The target is a bacterial protein containing an HMA (heavy-metal-associated) domain. The site lies mostly on its beta strands and the adjoining loops, and the binder is a nanobody.

Target sequence: MDENCHIEPAQKNATVEERQTMDTVVLTVWGMGCPNCAARVRNSLLSLYGVIEAYVDHVFGMAQVVFNPELATVEALLLAVARAGNDGRHEYGAQLLR

Starting nanobody: QVQLVESGGGSVQPGGSLRLSCVVSGYSVSDFNVGWFRQVPGKGLEWVSGIDGSNGNAYYADSVKGRFTISQDNAKNTVYLQMNSLKPEDTAMYYCAARDIRRPPLLENLYWGKGTQVTVSS

Backbone model:
């Protein structure tokens, strides 16, 4: 990586257990100013066991997460967004849409 | 001030088509990102499609790509969702939502319609 701000998009192959039960939620996400912010948030969500897919749009300020609710809670998803900012330079937050 | 009014929902057989409308009043639709979301009772909200009001770029969830088309008519201040090849799993309450891109995406800064029901039954 030749630039310090580049964020490599994570790839995840969900396990058989993760795919047993699937639900989808949408979160509002604030604090994202650029595509690298969206990649940070997406990577943090994918790192959580139980998350199968994540789509993050820094323009609307949202994330869509496909996950196994038996393995991950919505609260865990919100914390995963906050953890994406643990570099001390970014503060992200999220709320469940309705 | 900003109000969103959805219309165009209804019942159709599988393979049918519907066009949803989201009329924005109070401000120009070109100042917003507008999204379509859907919800089945007992499930979380699911994002379906979105359009960037400033440049017209459209985005789709994988589950609807090739079947749904989002578009914007600035003269009518309206966003449309054309839904073709409908399946029973598309049955849901559909909501439009708008976010002024100049404000943070907090729940208090989102504007929502009241929803329109789409039912696809075999």
């Amino acid at each position: 990586m030749d630039e310090n701000c580049h964020i490599e998009p994570a790839q995840k192959n969900a396990t058989v257990e993760e795919r047993q039960t699937m639900d989808t939620v949408v979160l509002t996400v604030w604090g994202m100013g650029c595509p690298n912010c969206a990649a940070r948030v997406r990577n943090s969500l994918l790192s959580l066991y139980g998350v199968i897919e994540a789509y993050v749009d820094h323009v609307f300020g949202m994330a869509q997460v496909v996950f196994n609710p038996e393995l991950a809670t919505v609260e865990a998803l919100l914390l995963a967004v906050a953890r994406a900012g643990n570099d001390g330079r970014h503060e992200y937050g999220a709320q469940l849409l309705r | 001030q900003v109000q969103l009014v959805e219309s165009g929902g209804g019942s159709v057989q599988p393979g049918g088509s519907l066009r949803l409308s989201c009329v924005v009043s109070g401000y120009s639709v070109s100042d917003f990102n507008v999204g379509w979301f859907r919800q089945v009772p007992g499930k979380g909200l699911e994002w379906v499609s979105g359009i960037d009001g400033s440049n017209g770029n459209a985005y789709y969830a994988d589950s609807v790509k090739g079947r749904f088309t989002i578009s914007q008519d600035n003269a009518k201040n309206t966003v449309y969702l054309q839904m073709n090849s409908l399946k029973p799993e598309d049955t849901a309450m559909y909501y439009c939502a708008a976010r002024d891109i100049r404000r943070p995406p907090l729940l208090e800064n989102l504007y929502w319609g009241k929803g329109t029901q789409v039912t696809v039954s075999s």

All structures and binding effects here come from computation, not measurement. Residues are numbered sequentially along each chain, without an antibody numbering scheme.

In the starting design, framework residues F37, L45, W47 and W112 lie across the target's strands and tail. Binder N33 and R99 hydrogen-bond to the backbone of the target's V59–F60 loop, while the CDR3 stretch from 105 to 107 meets target T28, W30, Q95 and L97. This design is the first baseline. Every replacement is in the binder, and each trial is compared with the baseline, meaning the best design so far.

Trial 1 makes Y59V, L106Q and L107I. Binder Y59 grazes target Y55, L106 rests on target W30, and L107 packs against target Q95 and L97, with a backbone hydrogen bond to Q95. Relative to the baseline, the set strengthens the predicted association, and all three replacements carry forward. Binder V59 now packs on target F60, which binder F37 and L110 leave. Q106 stays on W30, and I107 keeps its hold on Q95 but not L97. A compact hydrophobic group beside the F60 ring may help, though no replacement is isolated.

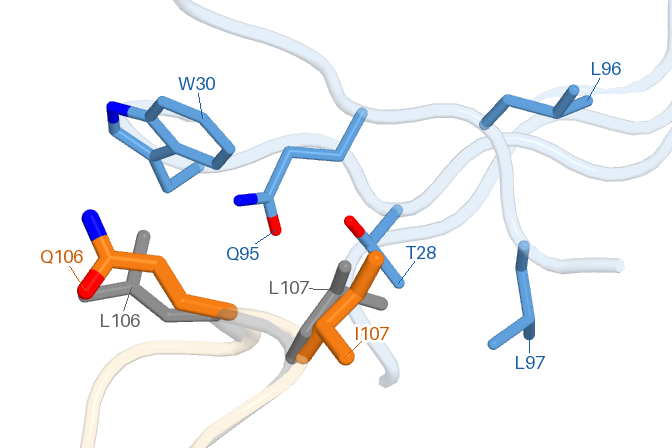
L107I and L106Q near target W30, Q95 and L97, with old side chains gray, new ones orange and target residues blue. In every panel, a dashed line is a polar contact in that particular model; the text goes by what most predictions agree on, which may be fewer bonds.

Trial 2 tries N33Q, N57K and V59L. Binder N33 and V59 both lie against target F60, and N57 just reaches it. Incorporating these is predicted to reduce affinity sharply. The model cannot place the binder with confidence, so there are no new contacts to read. All three side chains grow, possibly crowding the same loop.

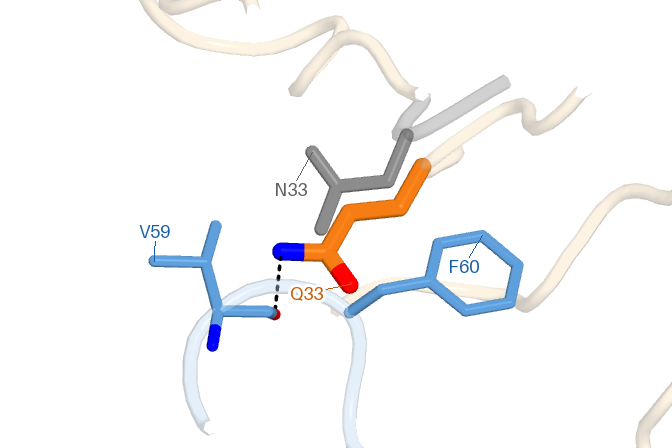
N33Q beside target V59 and F60.

Trial 3 combines N33D, Q106P and I107L, at positions touching target F60, W30 and Q95 respectively. Honestly, this mutant looks like a large step backward in the prediction. No reliable pose emerges. Aspartate puts a charge beside a hydrophobic loop and proline restricts the CDR3 backbone, and either could be responsible.

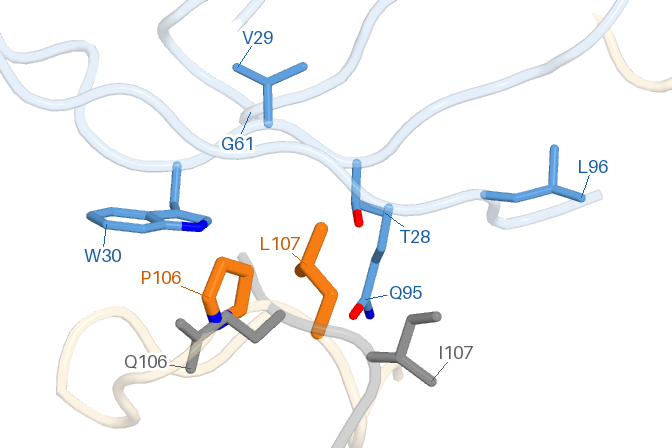
I107L and Q106P near target T28, W30 and Q95.

Trial 4 introduces P105F, I107H and L110I. Binder P105 sits against target W30 and G61, I107 holds Q95, and L110 packs on L97. These replacements are expected to lower affinity. F105 only brushes W30, H107 moves from Q95 to W30, and I110 makes only glancing contacts. Binder Q106 loses W30, and R99 trades its bond to target V59 for packing on F60. The larger rings probably disturb the seating of CDR3.

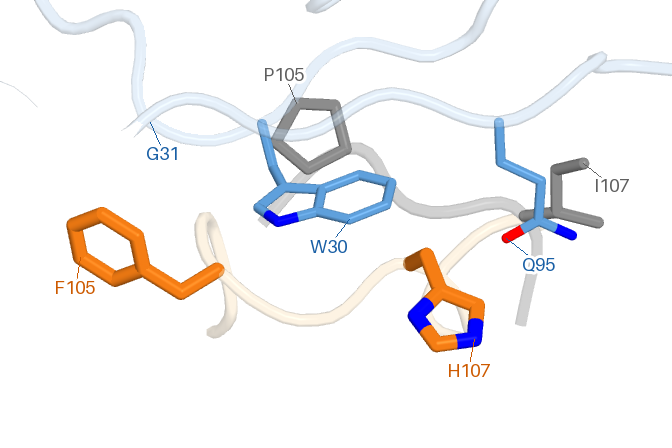
P105F and I107H near target W30 and Q95, with the old binder laid onto the new pose.

Trial 5 makes N33I, V59I and L110T, where the first two old residues contact target F60 and the third contacts L97. Against the baseline, the modelled association is much weaker. The binder has no dependable placement. Isoleucine cannot hydrogen-bond through its side chain at 33, and threonine brings a hydroxyl to a hydrophobic contact, so there is more than one plausible cause.

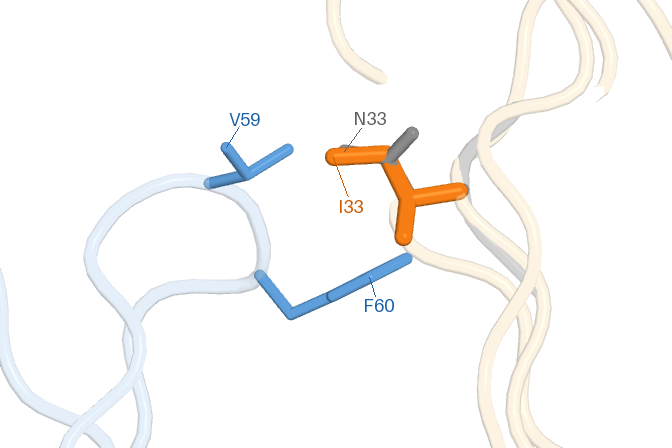
N33I by target V59 and F60, with the variant laid onto the earlier pose.

Trial 6 tests I51T, N57D and L110V. Binder I51 and N57 skim target F60, while L110 rests on L97. Incorporating them is predicted to reduce affinity. T51 and D57 make no lasting target contact, V110 still reaches L97, and binder R99 gains packing on F60. The cost may lie in the CDR2 changes, but these small contact differences do not settle it.

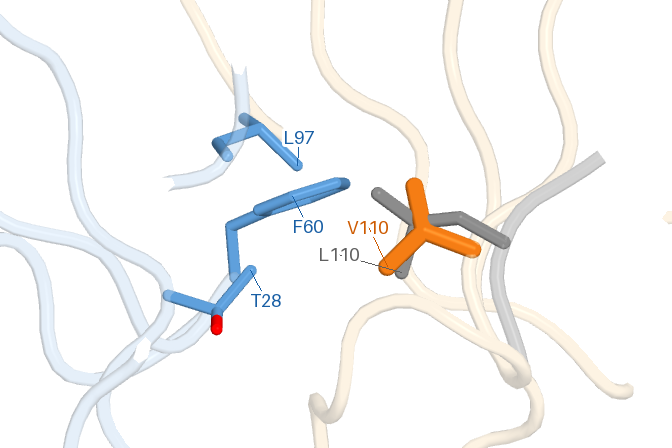
L110V among target T28, F60 and L97.

Trial 7 brings together Q106P, I107L and N109D. Binder Q106 touches target W30, I107 touches Q95, and N109 has no regular partner. As modelled, the mutant looks like a major setback. Its pose is uncertain. The pair shared with trial 3 fares badly without N33D too, which casts suspicion on the proline, since leucine at 107 docks in the starting design.

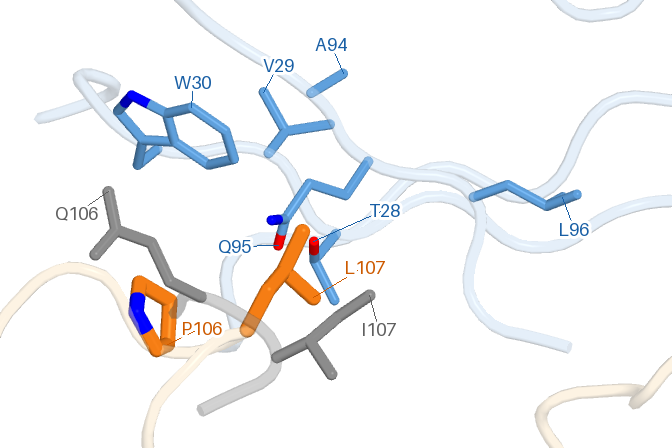
I107L and Q106P near target W30 and Q95, with the variant laid onto the earlier pose.

Trial 8 makes V34I, P105Q and I107K. Binder V34 grazes target F60, P105 packs against W30 and G61, and I107 engages Q95. The set is expected to lower affinity. The pose shifts: Q105 hardly meets W30, and K107 leaves Q95 for W30, which binder Q106 loses. I34 still grazes F60 and binder F37 gains it, while R99 loses its bond to target V59. The resemblance to trial 4 suggests that P105 and I107 together keep CDR3 in register.

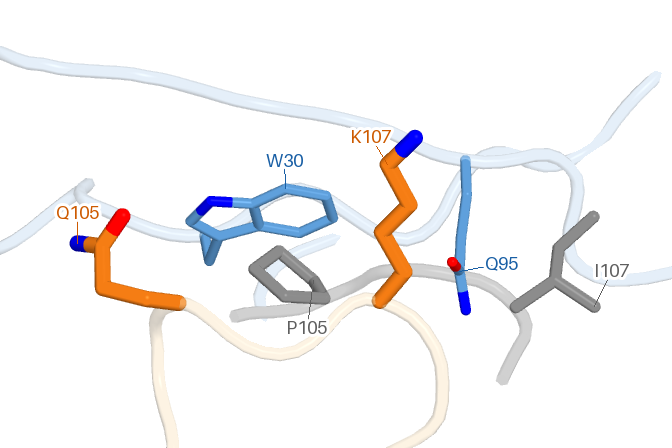
P105Q and I107K near target W30 and Q95, with the old binder laid onto the new pose.

Trial 9 applies V59Y, Q106R and I107L, at positions contacting target F60, W30 and Q95. Two of these restore starting residues. Relative to the baseline, the predicted association weakens. Y59 has no stable contact, and binder F37 returns to F60. R106 stays on W30, while L107 keeps Q95 and regains L97. Since the CDR3 contacts survive, losing the valine against F60 is a reasonable explanation, although the arginine may contribute.

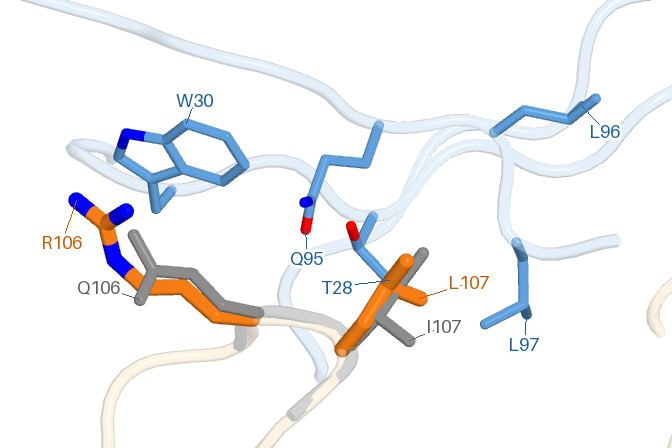
I107L and Q106R beside target W30, Q95 and L97.

Trial 10 tries N33D, D52E and Q106P. Binder N33 packs on target F60, D52 lightly touches target V59 and F60, and Q106 lies on W30. Incorporating these should, by the prediction, reduce affinity greatly. No trustworthy complex results. N33D and Q106P both recur from earlier poor designs, so D52E cannot be judged separately.

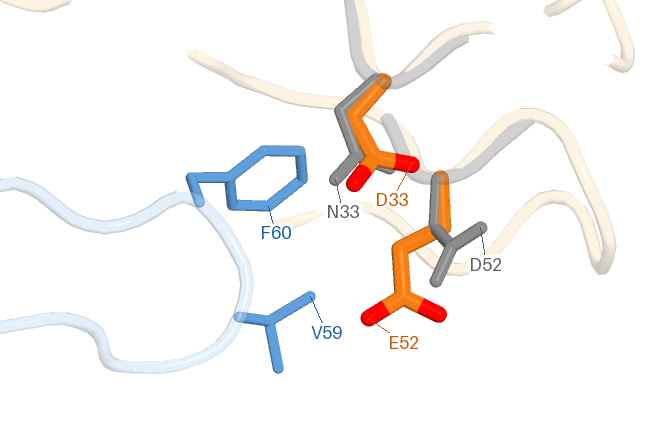
N33D and D52E by target V59 and F60, with the variant laid onto the earlier pose.

Trial 11 combines P105Y, I107L and L110Q. The old residues meet target W30 and G61, Q95, and L97 respectively. In the model, this mutant looks like a long step backward. Its placement is unresolved. Tyrosine may be too bulky for the proline's niche, and glutamine is probably a poor partner for L97.

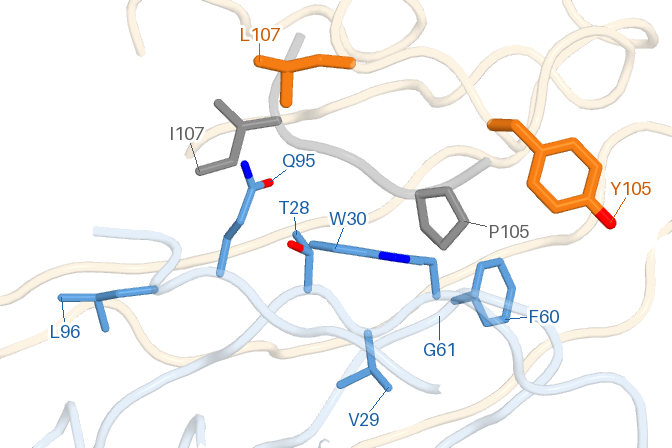
P105Y and I107L near target W30, G61 and Q95, with the variant laid onto the earlier pose.

Trial 12 introduces V34L, I51K and I107T. Binder V34 and I51 sit at the fringe of target F60, and I107 both packs on and hydrogen-bonds to Q95. These are expected to lower affinity. L34 remains marginal, K51 brushes target V59, and binder F37 picks up F60. T107 loses the bond and most of the packing. Because that bond uses the backbone, a hydrophobic side chain probably helps hold the main chain in position.

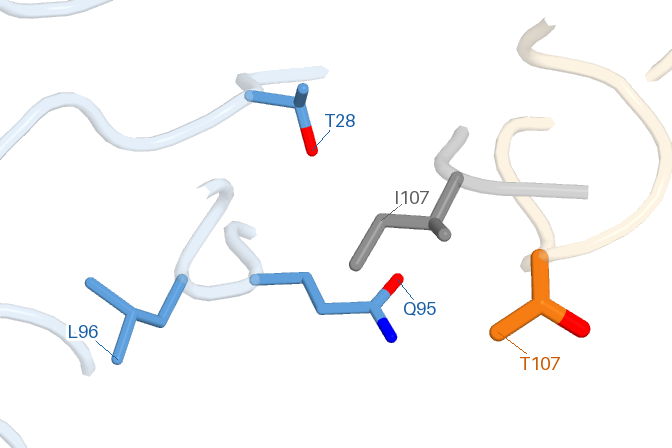
I107T beside target T28, Q95 and L96.

Trial 13 makes I51F, R99P and L110Y. Binder I51 skims target F60, R99 hydrogen-bonds to the backbone of target V59 and F60, and L110 contacts L97. Compared with the baseline, the computed association is far weaker. The model finds no convincing pose. Proline cannot donate the arginine's hydrogen bonds, and the added aromatic rings may also fit badly.

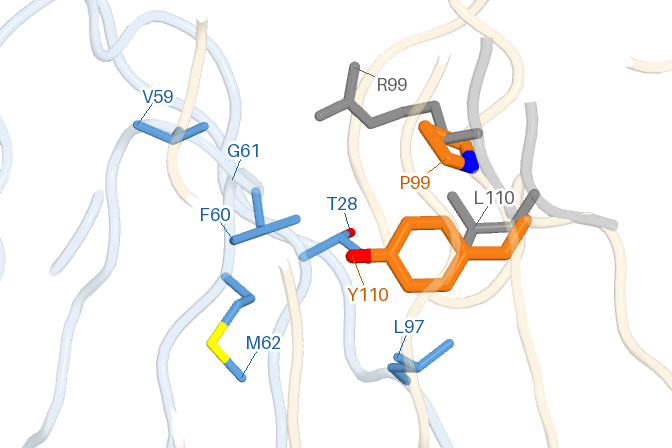
R99P and L110Y near target V59, F60 and L97, with the variant laid onto the earlier pose.

Trial 14 tests V59Y, Q106H and I107E, replacing residues that touch target F60, W30 and Q95. Incorporating them is predicted to cut affinity severely. The binder is not reliably docked. Trial 9 retains a pose with the same tyrosine, so the CDR3 pair is suspect, especially the charged glutamate in place of a packing isoleucine.

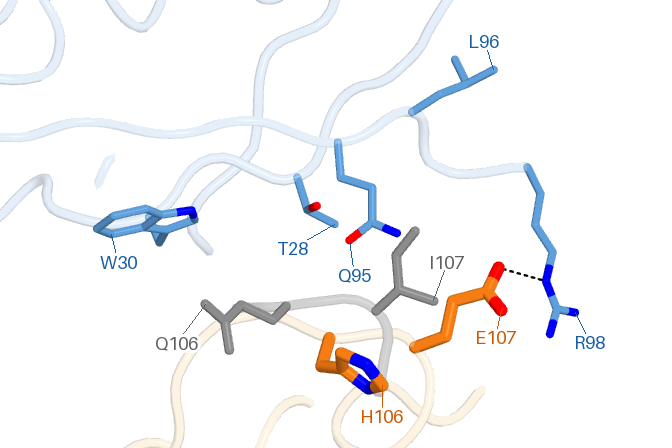
I107E and Q106H near target W30, Q95 and R98.

Trial 15 applies N33T, I107L and L110A, whose predecessors contact target F60, Q95 and L97. Frankly, the mutant looks like a big step backward in predicted binding. There is no credible pose to inspect. Threonine may not reach the target loop's backbone, and alanine may be too short to cover L97.

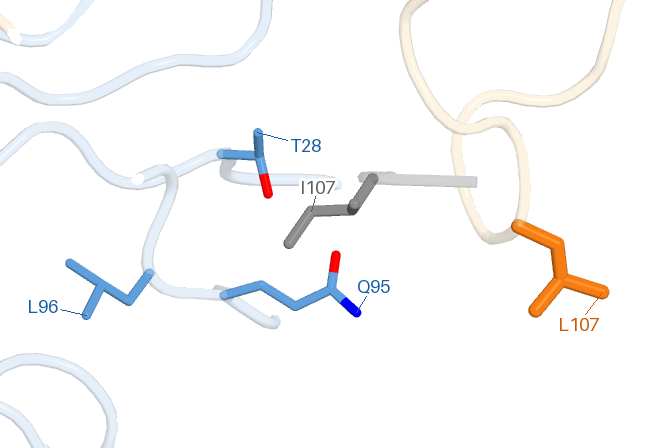
I107L beside target T28, Q95 and L96, with the variant laid onto the earlier pose.

Trial 16 makes N33H, I101R and L110V. Binder N33 packs on target F60, I101 has no consistent contact, and L110 lies on L97. This set is expected to raise affinity substantially, and it becomes the baseline. H33 packs on F60 and hydrogen-bonds to the backbone of target V59, a bond that binder R99 gives up. V110 keeps L97, and R101 makes no lasting contact. In the framework, K43 gains a bond to the backbone of target M22, and L45 gains packing on target V26.

Histidine offers a flat ring and a hydrogen-bond donor together, unlike the other residues tried at 33, which may explain the gain. It is not isolated, however: R101 could act indirectly, and L110V, though part of the weaker trial 6, could help here.

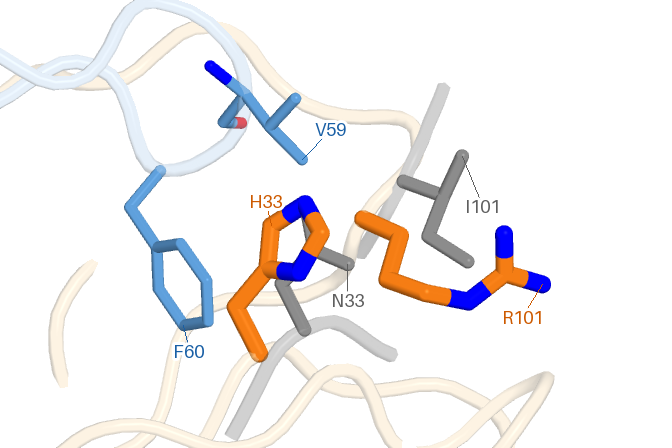
N33H and I101R, with target V59 and F60.

Trial 17 tries D31T, F32Y and V34T in CDR1. Binder D31 and F32 have no steady partners, and V34 just reaches target F60. Relative to the baseline, the predicted association is essentially unaltered, and the replacements are not kept. None of the new residues holds a target contact, which probably explains the indifference.

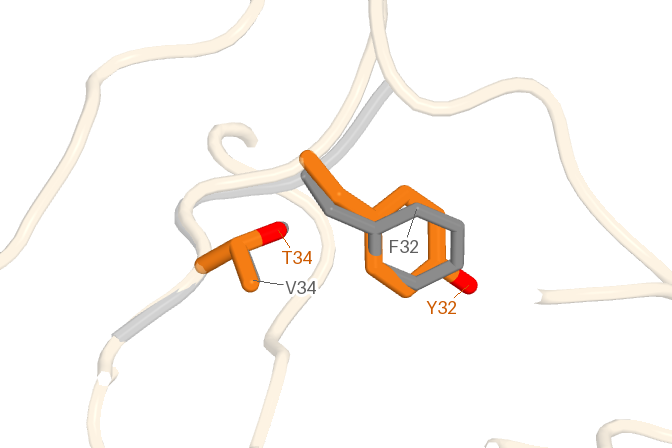
V34T and F32Y, with no target residue close enough to be drawn.

Trial 18 combines G50V, D52S and I107V. Binder G50 grazes target F60, D52 grazes target V59 and F60, and I107 in this baseline holds both Q95 and L97. Incorporating these is predicted to reduce affinity. V107 keeps those contacts, while S52 has none. V50 packs on F60, as does binder F37, which also gains target M62, and R99 recovers its bond to target V59. However, binder V59 loses F60 and K43 loses target M22. The added bulk at 50 may reseat the binder less favorably.

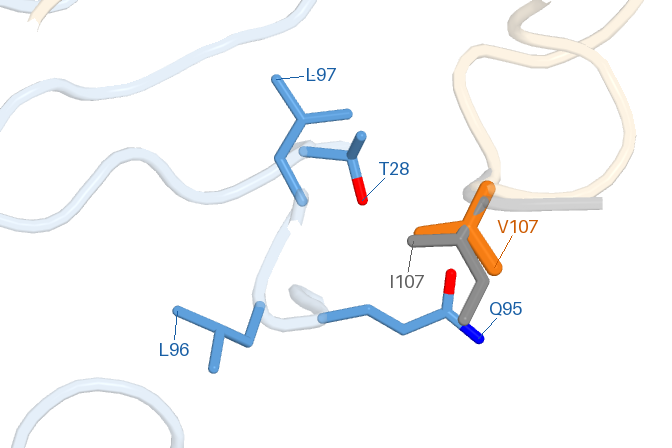
I107V beside target T28, Q95 and L97.

The best design is that of trial 16, carrying N33H, Y59V, I101R, L106Q, L107I and L110V. Its predicted binding is far better than the start's, and its modelled interface is confident.

Final sequence: QVQLVESGGGSVQPGGSLRLSCVVSGYSVSDFHVGWFRQVPGKGLEWVSGIDGSNGNAVYADSVKGRFTISQDNAKNTVYLQMNSLKPEDTAMYYCAARDRRRPPQIENVYWGKGTQVTVSS

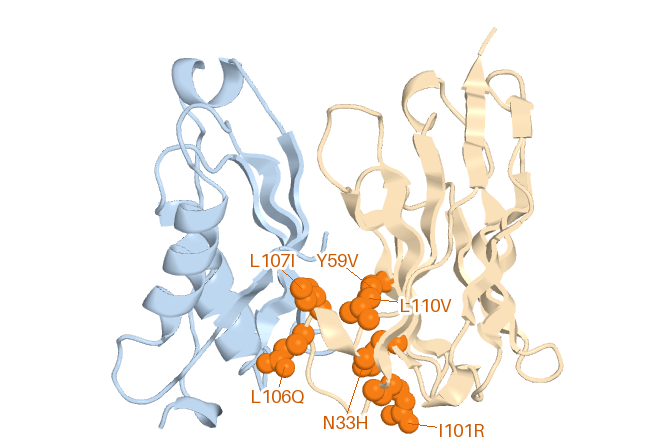
The final complex, with the target pale blue, the binder pale orange and side chains that differ from the start as orange spheres.

The predictions favor a binder that surrounds target F60 and hydrogen-bonds to that loop's backbone, using histidine at 33, arginine at 99 and a compact valine at 59. In CDR3 they favor proline at 105 against target W30 and G61, and a residue such as glutamine at 106 lying on W30. Position 107 suits an aliphatic side chain, ideally isoleucine, with its backbone bonded to target Q95, and 110 suits a modest hydrophobe such as valine against L97. The framework supplies the rest and is never varied here: F37 and L45 cover target V26 and L97, W47 meets Y55, M62 and Q64, W112 and Y95 reach the tail around R98, and K43 and G44 bond to M22 and D23.

The predictions disfavor designs with proline at 99 or 106, larger residues at 105, polar or charged residues at 107, polar or very small ones at 110, added bulk at 50, or glutamine, aspartate, isoleucine or threonine at 33. Positions 31, 32 and 34 appear to tolerate the changes in trial 17. Because every trial changes several residues at once, these preferences are inferences from combinations.